Designing a minibinder against a bacterial Tudor domain

The site on this target, a bacterial hypervirulence associated protein TUDOR domain-containing protein, posed a mixed chemical problem. Its strands displayed tryptophans and aliphatic side chains among arginines and lysines, so a binder had to cover a greasy surface while accommodating the positive charges around it.

Target sequence: MTAHQFDIDAHVHWAWGRGEGHGRIVQRFETRVERIIKGARIVRNGSPANPAYLIEMIDGREVLKLGSELSSD

The starting binder, a helical protein of 78 residues: MSYEELLLEIEKRLIKKGMEEKTIIKIMRDIIIRSRKFSKKKKLELAEEILESLKYSEENGRTFDYQDVDMMIEHNMQ

A model of the two together, with the target as the first chain:
Amino acid sequence: MTAHQFDIDAHVHWAWGRGEGHGRIVQRFETRVERIIKGARIVRNGSPANPAYLIEMIDGREVLKLGSELSSD
Amino acid sequence: MSYEELLLEIEKRLIKKGMEEKTIIKIMRDIIIRSRKFSKKKKLELAEEILESLKYSEENGRTFDYQDVDMMIEHNMQ
């Protein structure tokens, strides 16, 4: 596995505050991506070396994170 | 720091990050409204956690936005 790279359907986790989020990769972006999530505009500047990923959590929430912010489950 | 001082510090750092004004307003409003039933101690702890997370993102070049705040609030609502 190459650093910051994850396959579609891979299970990943990331840190938030004092806890962890968990989810499944559903989309990969090697460029700037923007999404509206819960009424907030979220922007990530993906690149080939550090892609942005749209991640779906078990409760249906979606988050947008860079590969550098993620770890394999 | 008092709760009010923590909220002001959070807002200041969001502005400094260049976050869109509408998003800052949503963040600050969500913190206040969604935690309104929390004890004084729990409100303080939430604000401290958010500020700590903001500082971490600044120091490590990590993203910080509404997603992080939403998760911290949700975790504390249980």

All structures and effects on binding described here came from a structure prediction model, and none was measured at the bench. At the start, the binder's helix 4 and the loop before it lay against the target's strands, while helices 2 and 3 met two target loops. Each design was made from the best so far, the incumbent, and compared with it.

1. E49L/D65Q replaced two binder acids. Glu49 had rested on target Gly17 and Arg18, hydrogen bonding to the latter's backbone, while Asp65 had contacted target Ile42 and formed a salt bridge with Arg44. The design ranked lower than the start, and the model could not place it reliably. Losing negative charge against a basic surface was a plausible cause, though neither swap was tested alone.

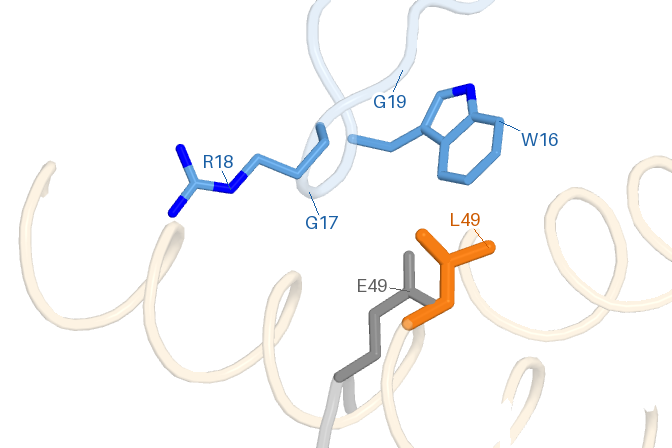
E49L near target Gly17 and Arg18, with the old side chain in gray, the new one in orange and target residues in blue. Each close-up shows one of several predicted models, with close polar atoms joined by dashes; some don't hold up in repeat predictions, and the text doesn't count them.

2. D65Y/D70E changed the binder's loop aspartate, the partner of target Arg44, along with Asp70 on helix 4, which had bridged target Lys38 and Arg61. This pair ranked far lower. No dependable binding mode emerged. Tyrosine removed a charge and added bulk, while glutamate kept its charge on a longer arm, and either could have upset the salt bridges.

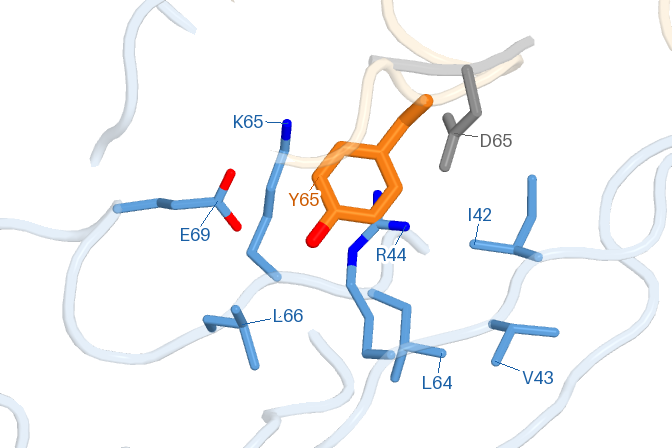
D65Y laid onto the earlier design's pose, near target Ile42, Arg44 and Glu69.

3. D68S/M71N altered helix 4, where Asp68 had paired with target Lys65 and Met71 had lain against target Trp14, Trp16 and Val63. It ranked far lower, and its position on the target was uncertain. The likely costs were the missing charge and a polar amide offered to a hydrophobic patch.

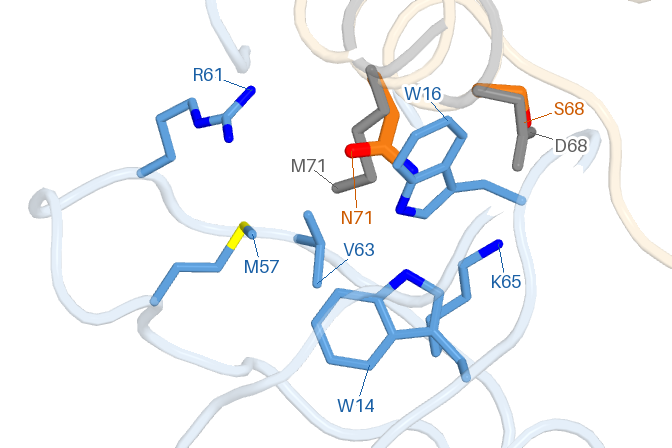
M71N and D68S laid onto the earlier design's pose, with target Trp14, Trp16, Val63 and Lys65.

4. E20Y swapped a binder loop glutamate that had formed a salt bridge with target Arg41. The ranking hardly moved, and the start remained the incumbent. Tyr20 lay against Arg41 and hydrogen bonded to it, perhaps a fair exchange for the ion pair. Elsewhere, binder Met71 lost touch with target Trp14.

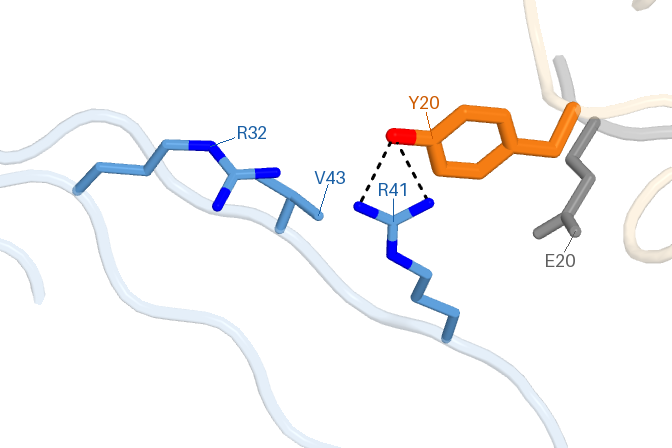
E20Y with target Arg32, Arg41 and Val43.

5. M71F put a ring in place of the helix 4 methionine that had touched target Trp14, Trp16 and Val63. The design ranked higher and became the incumbent. Phe71 kept Trp16 and Val63, left Trp14, and reached target Met57 and Arg61. A flat, rigid, nonpolar side chain probably fitted this patch better than a flexible thioether, with less freedom to lose on burial.

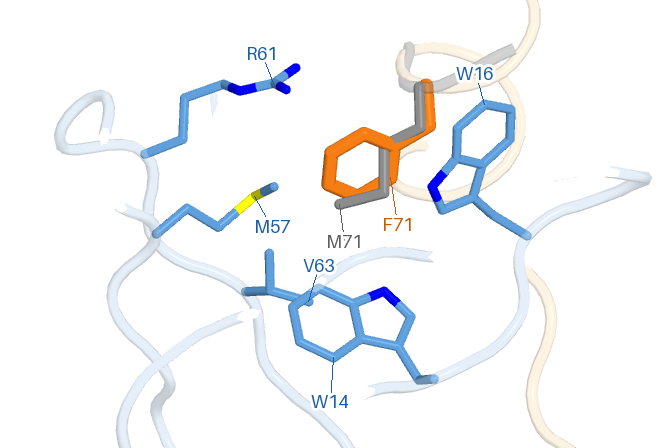
M71F among target Trp14, Trp16, Met57, Arg61 and Val63.

6. D70Q/F71Y neutralized the binder aspartate between target Lys38 and Arg61 and added a hydroxyl to the ring that had contacted target Trp16, Met57, Arg61 and Val63. The result ranked far lower, without a trustworthy pose. Glutamine cannot form salt bridges, and a hydroxyl is costly to bury without a partner, so both swaps were suspect.

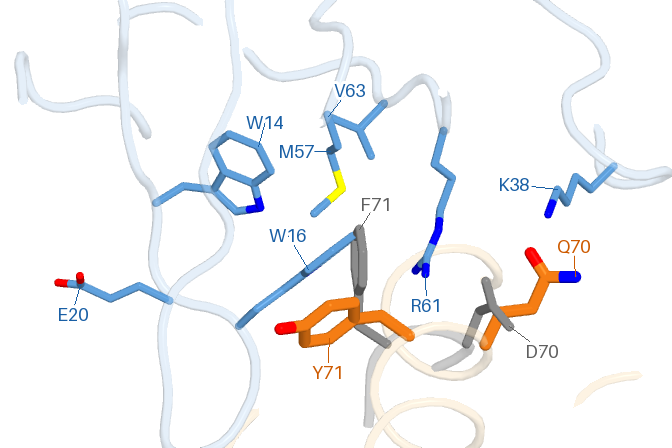
F71Y and D70Q near target Trp16, Lys38, Met57 and Arg61.

7. D70L/F71Y combined the same tyrosine, at the position facing target Trp16, with leucine in place of the acid that had held target Lys38 and Arg61. It too ranked far lower and could not be placed with confidence. Leucine presumably offered those charges little, but because both designs carried Tyr71, the cost of losing Asp70 could not be separated out.

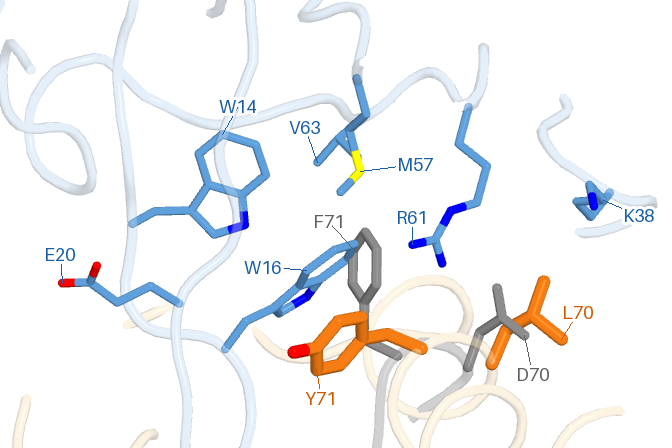
F71Y and D70L near target Trp16, Lys38, Met57 and Arg61.

8. T23S/E45D trimmed two binder side chains. Thr23 on helix 2 had only grazed target Arg41, and Glu45 on helix 3 had made no lasting target contact. The design ranked far higher, and both swaps were carried forward. Neither new residue engaged the target any more than its predecessor. Binder Arg62 gained contact with target Glu69, and binder Tyr66 lost its contact with target Lys38, but these shifts did not explain so large a gain.

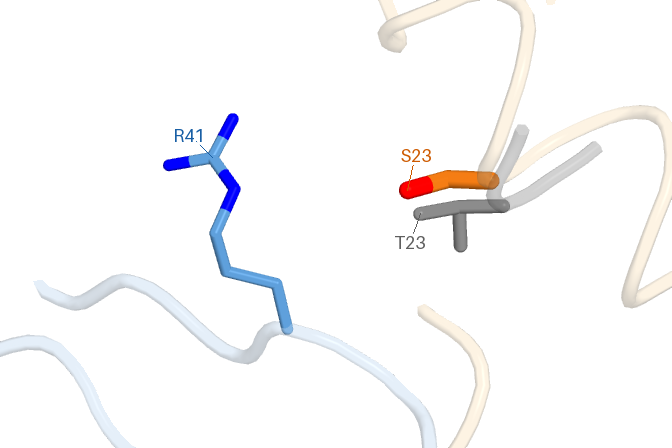
T23S beside target Arg41.

9. D65N/E74D turned the binder aspartate at target Ile42 and Arg44 into an amide and shortened Glu74 on helix 4, which in the incumbent had paired with target Lys38 and Arg61. It ranked far lower, with no reliable arrangement of the complex. Asparagine is close to aspartate in shape, so the lost charge was a natural suspect, although the shorter acid may have contributed.

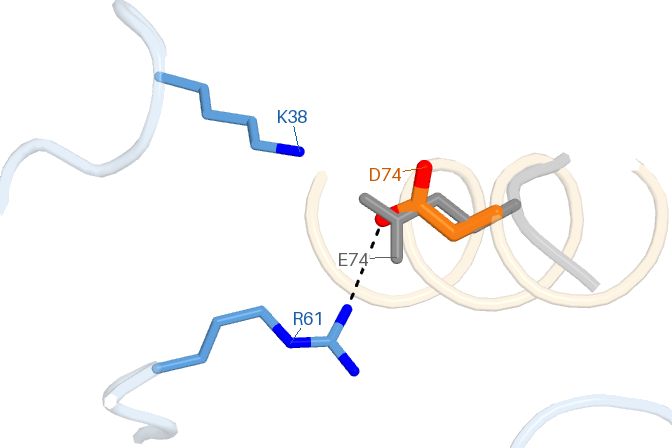
E74D with target Lys38 and Arg61.

10. K26Y/S53H introduced rings at binder Lys26 on helix 2, which had lain over target Gly39 and Ala40, and Ser53 on helix 3, which had brushed target Gly17. The pair ranked far lower. Tyr26 kept the lysine's contacts and hydrogen bonded to the backbone of target Lys38. His53 pressed against target Ala15, Trp16 and Gly17, bonding to the glycine's backbone, and binder Thr63 gained a hydrogen bond to target Arg44. However, binder Met72 and His75 both came off Trp16. The histidine may have crowded them out, so that the new contacts cost more valuable ones.

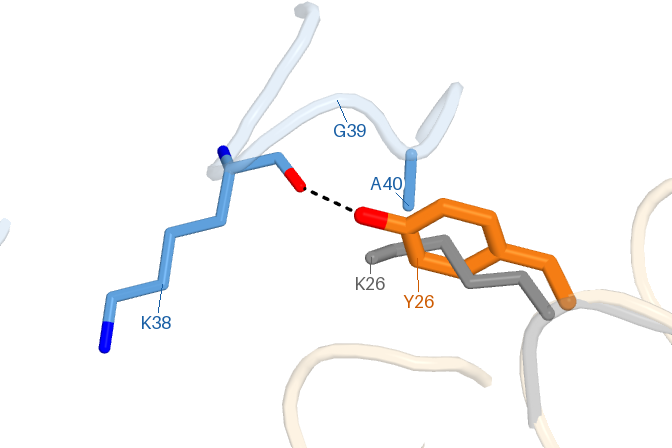
K26Y with target Lys38, Gly39 and Ala40.

11. S53A/E74D removed the binder hydroxyl near target Gly17 and shortened the glutamate that had bridged target Lys38 and Arg61. This design ranked lower. Ala53 still skimmed Gly17 and Asp74 kept both salt bridges, so the contacts gave no clear reason. The shorter acid may have reached its partners with poorer geometry.

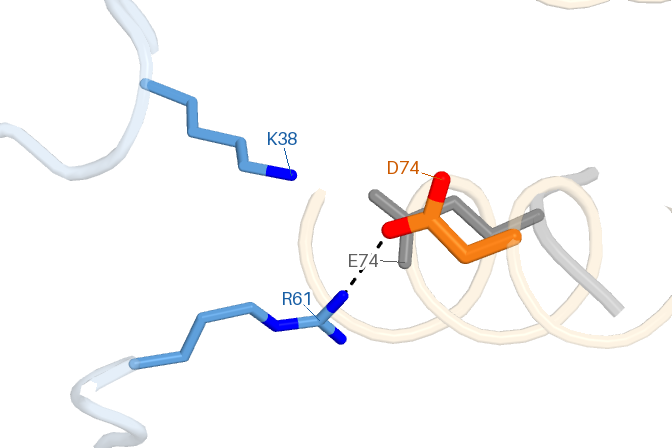
E74D beside target Lys38 and Arg61.

12. K26E/R62M reversed the binder charge over target Gly39 and Ala40 and replaced the loop arginine that had leaned on target Glu69. It ranked lower than the incumbent. Glu26 made no persistent target contact, while Met62 still touched Glu69. Either the lost packing from helix 2 or the missing positive charge near Glu69 could have been responsible.

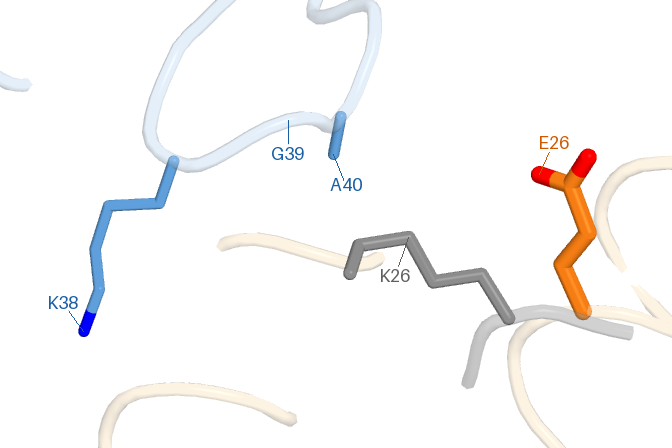
K26E with target Lys38, Gly39 and Ala40.

13. R36K exchanged one base for another at a binder loop position that had made no regular target contact. The ranking was essentially unchanged, and the swap was not kept. Lys36 also stayed clear of the target, as might be expected of a conservative change away from the interface.

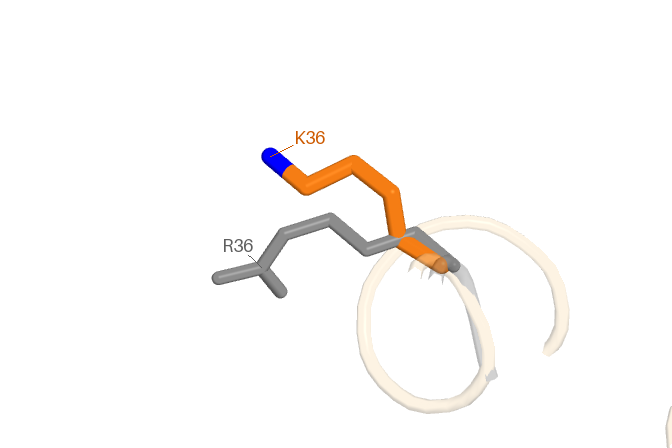
R36K, with no target residue close enough to be drawn.

14. E20D/L54A shortened the binder acid paired with target Arg41 and cut back Leu54 on helix 3, which had not engaged the target. The design ranked higher and took over as incumbent. Asp20 only grazed Arg41, Ala54 remained off the interface, and binder Arg62 loosened its contact with target Glu69. The Arg41 salt bridge thus appeared dispensable, but the contacts did not account for the gain, and neither swap could be credited alone.

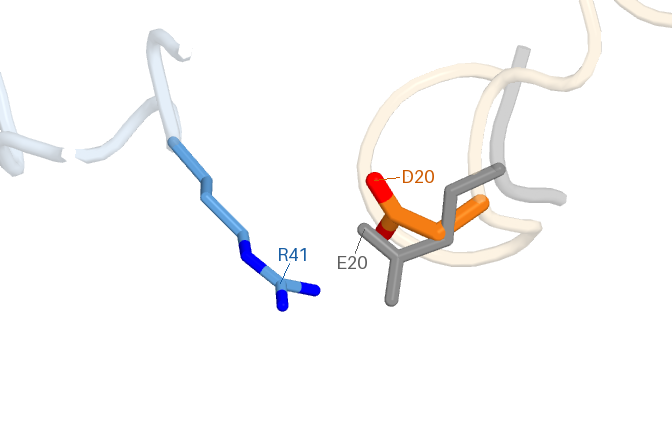
E20D beside target Arg41.

15. L8I/R62L changed binder Leu8 on helix 1, away from the interface, and Arg62, which by then only brushed target Ser68 and Glu69. It ranked lower. Ile8 stayed off the target and Leu62 made the same glancing contacts as the arginine, leaving no visible explanation at the interface.

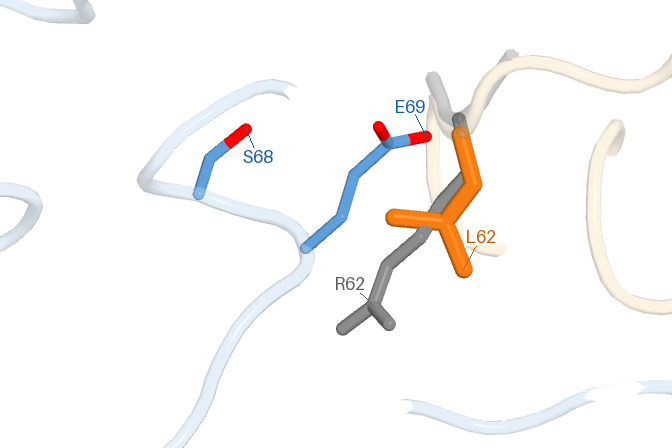
R62L near target Ser68 and Glu69.

16. R62L alone replaced that binder arginine at the edge of target Ser68 and Glu69. Again the design ranked lower, so this swap was sufficient for a loss. Leu62 settled against Glu69 and binder Asp68 met target Trp16, but binder Phe71 lost target Met57, Arg61 and Val63. The arginine may have helped position the loop and the helix after it, despite its slight direct contact.

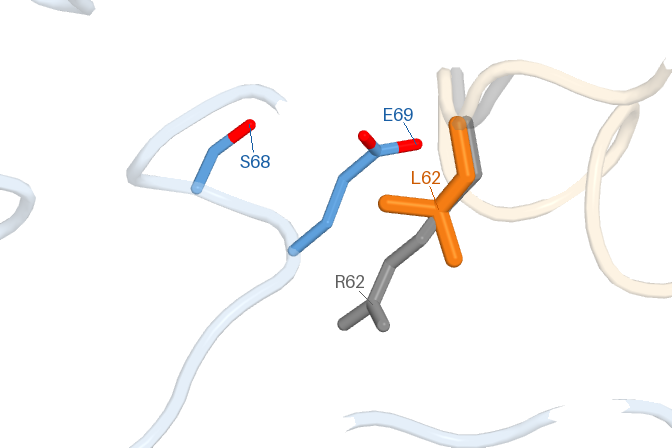
R62L with target Ser68 and Glu69.

17. D65E/F71W enlarged both the binder aspartate at target Ile42 and Arg44 and the phenylalanine seated among target Trp16, Met57, Arg61 and Val63. The combination ranked far lower, and the model found no convincing pose. Since charge and aromatic character were both preserved, excess size at one or both positions was the likely trouble.

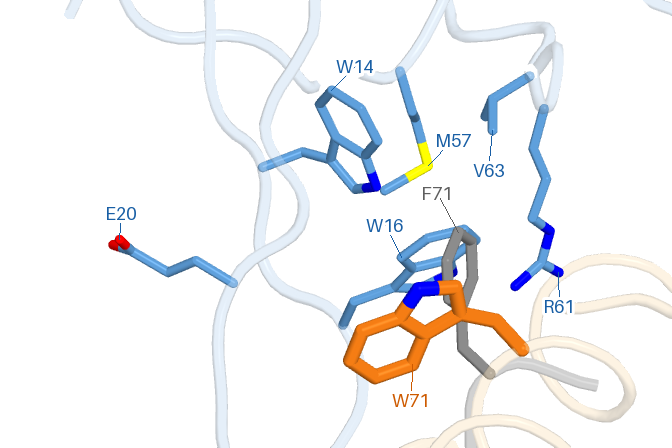
F71W among target Trp14, Trp16, Met57, Arg61 and Val63.

18. L8I/Y56K altered binder helices 1 and 3 at positions that had lacked sustained target contact. It ranked about level with the incumbent, which stayed in place. Neither new side chain engaged the target, and the result fitted the idea that R62L had caused the loss in design 15.

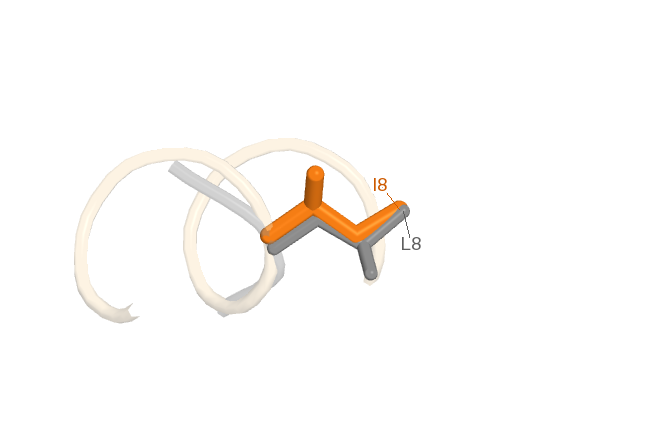
L8I, with no target residue near enough to be drawn.

19. K55L/Y56K changed two neighbors on binder helix 3, neither of which had been part of the interface. There was no appreciable change in rank, and the swaps were dropped. Both new residues stayed off the target. Binder Glu74 lost its salt bridge to target Arg61, suggesting that this particular pair contributed little.

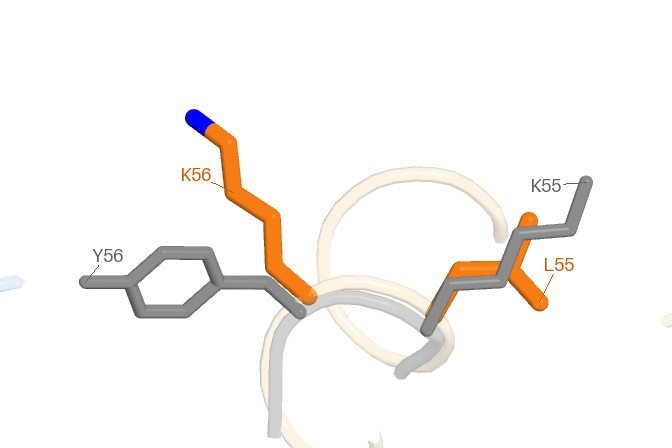
K55L and Y56K, with no target residue close enough to be drawn.

The best overall was design 14, carrying E20D/T23S/E45D/L54A/M71F. It ranked far higher than the start, and its interface was predicted with confidence.

Final sequence: MSYEELLLEIEKRLIKKGMDEKSIIKIMRDIIIRSRKFSKKKKLDLAEEILESAKYSEENGRTFDYQDVDFMIEHNMQ

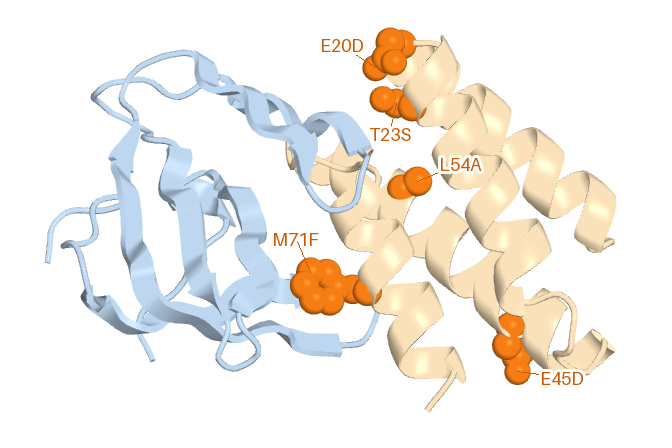
The whole final complex, with the target in pale blue, the binder in pale orange and the side chains that differ from the start as orange spheres.

The predictions favored a binder with a nonpolar center on helix 4. Phenylalanine at position 71, against target Trp16, Met57, Arg61 and Val63, was the only gain traced to a single swap. Binder Met72 and His75 also covered Trp16, and Gln67 lay on target Ile42 and Val63 while bonding to the backbone of Leu64. Around this center, the favored designs kept short acids: binder Asp65 for target Arg44, Asp68 for Lys65, and Asp70 for Lys38 and Arg61. Every design that altered one of these ranked lower, although each also carried a second swap.

At the rim, the predictions favored keeping binder Arg62 and Thr63 near target Glu69, Lys26 over target Gly39 and Ala40, Glu49 and Glu52 at target Arg18, and the longer acid at position 74. Designs with a polar or larger side chain at binder position 71, or with rings at 26 and 53, fared poorly, again as paired swaps. The smaller residues at binder positions 20, 23, 45 and 54 were also favored, for reasons that the modelled contacts did not reveal.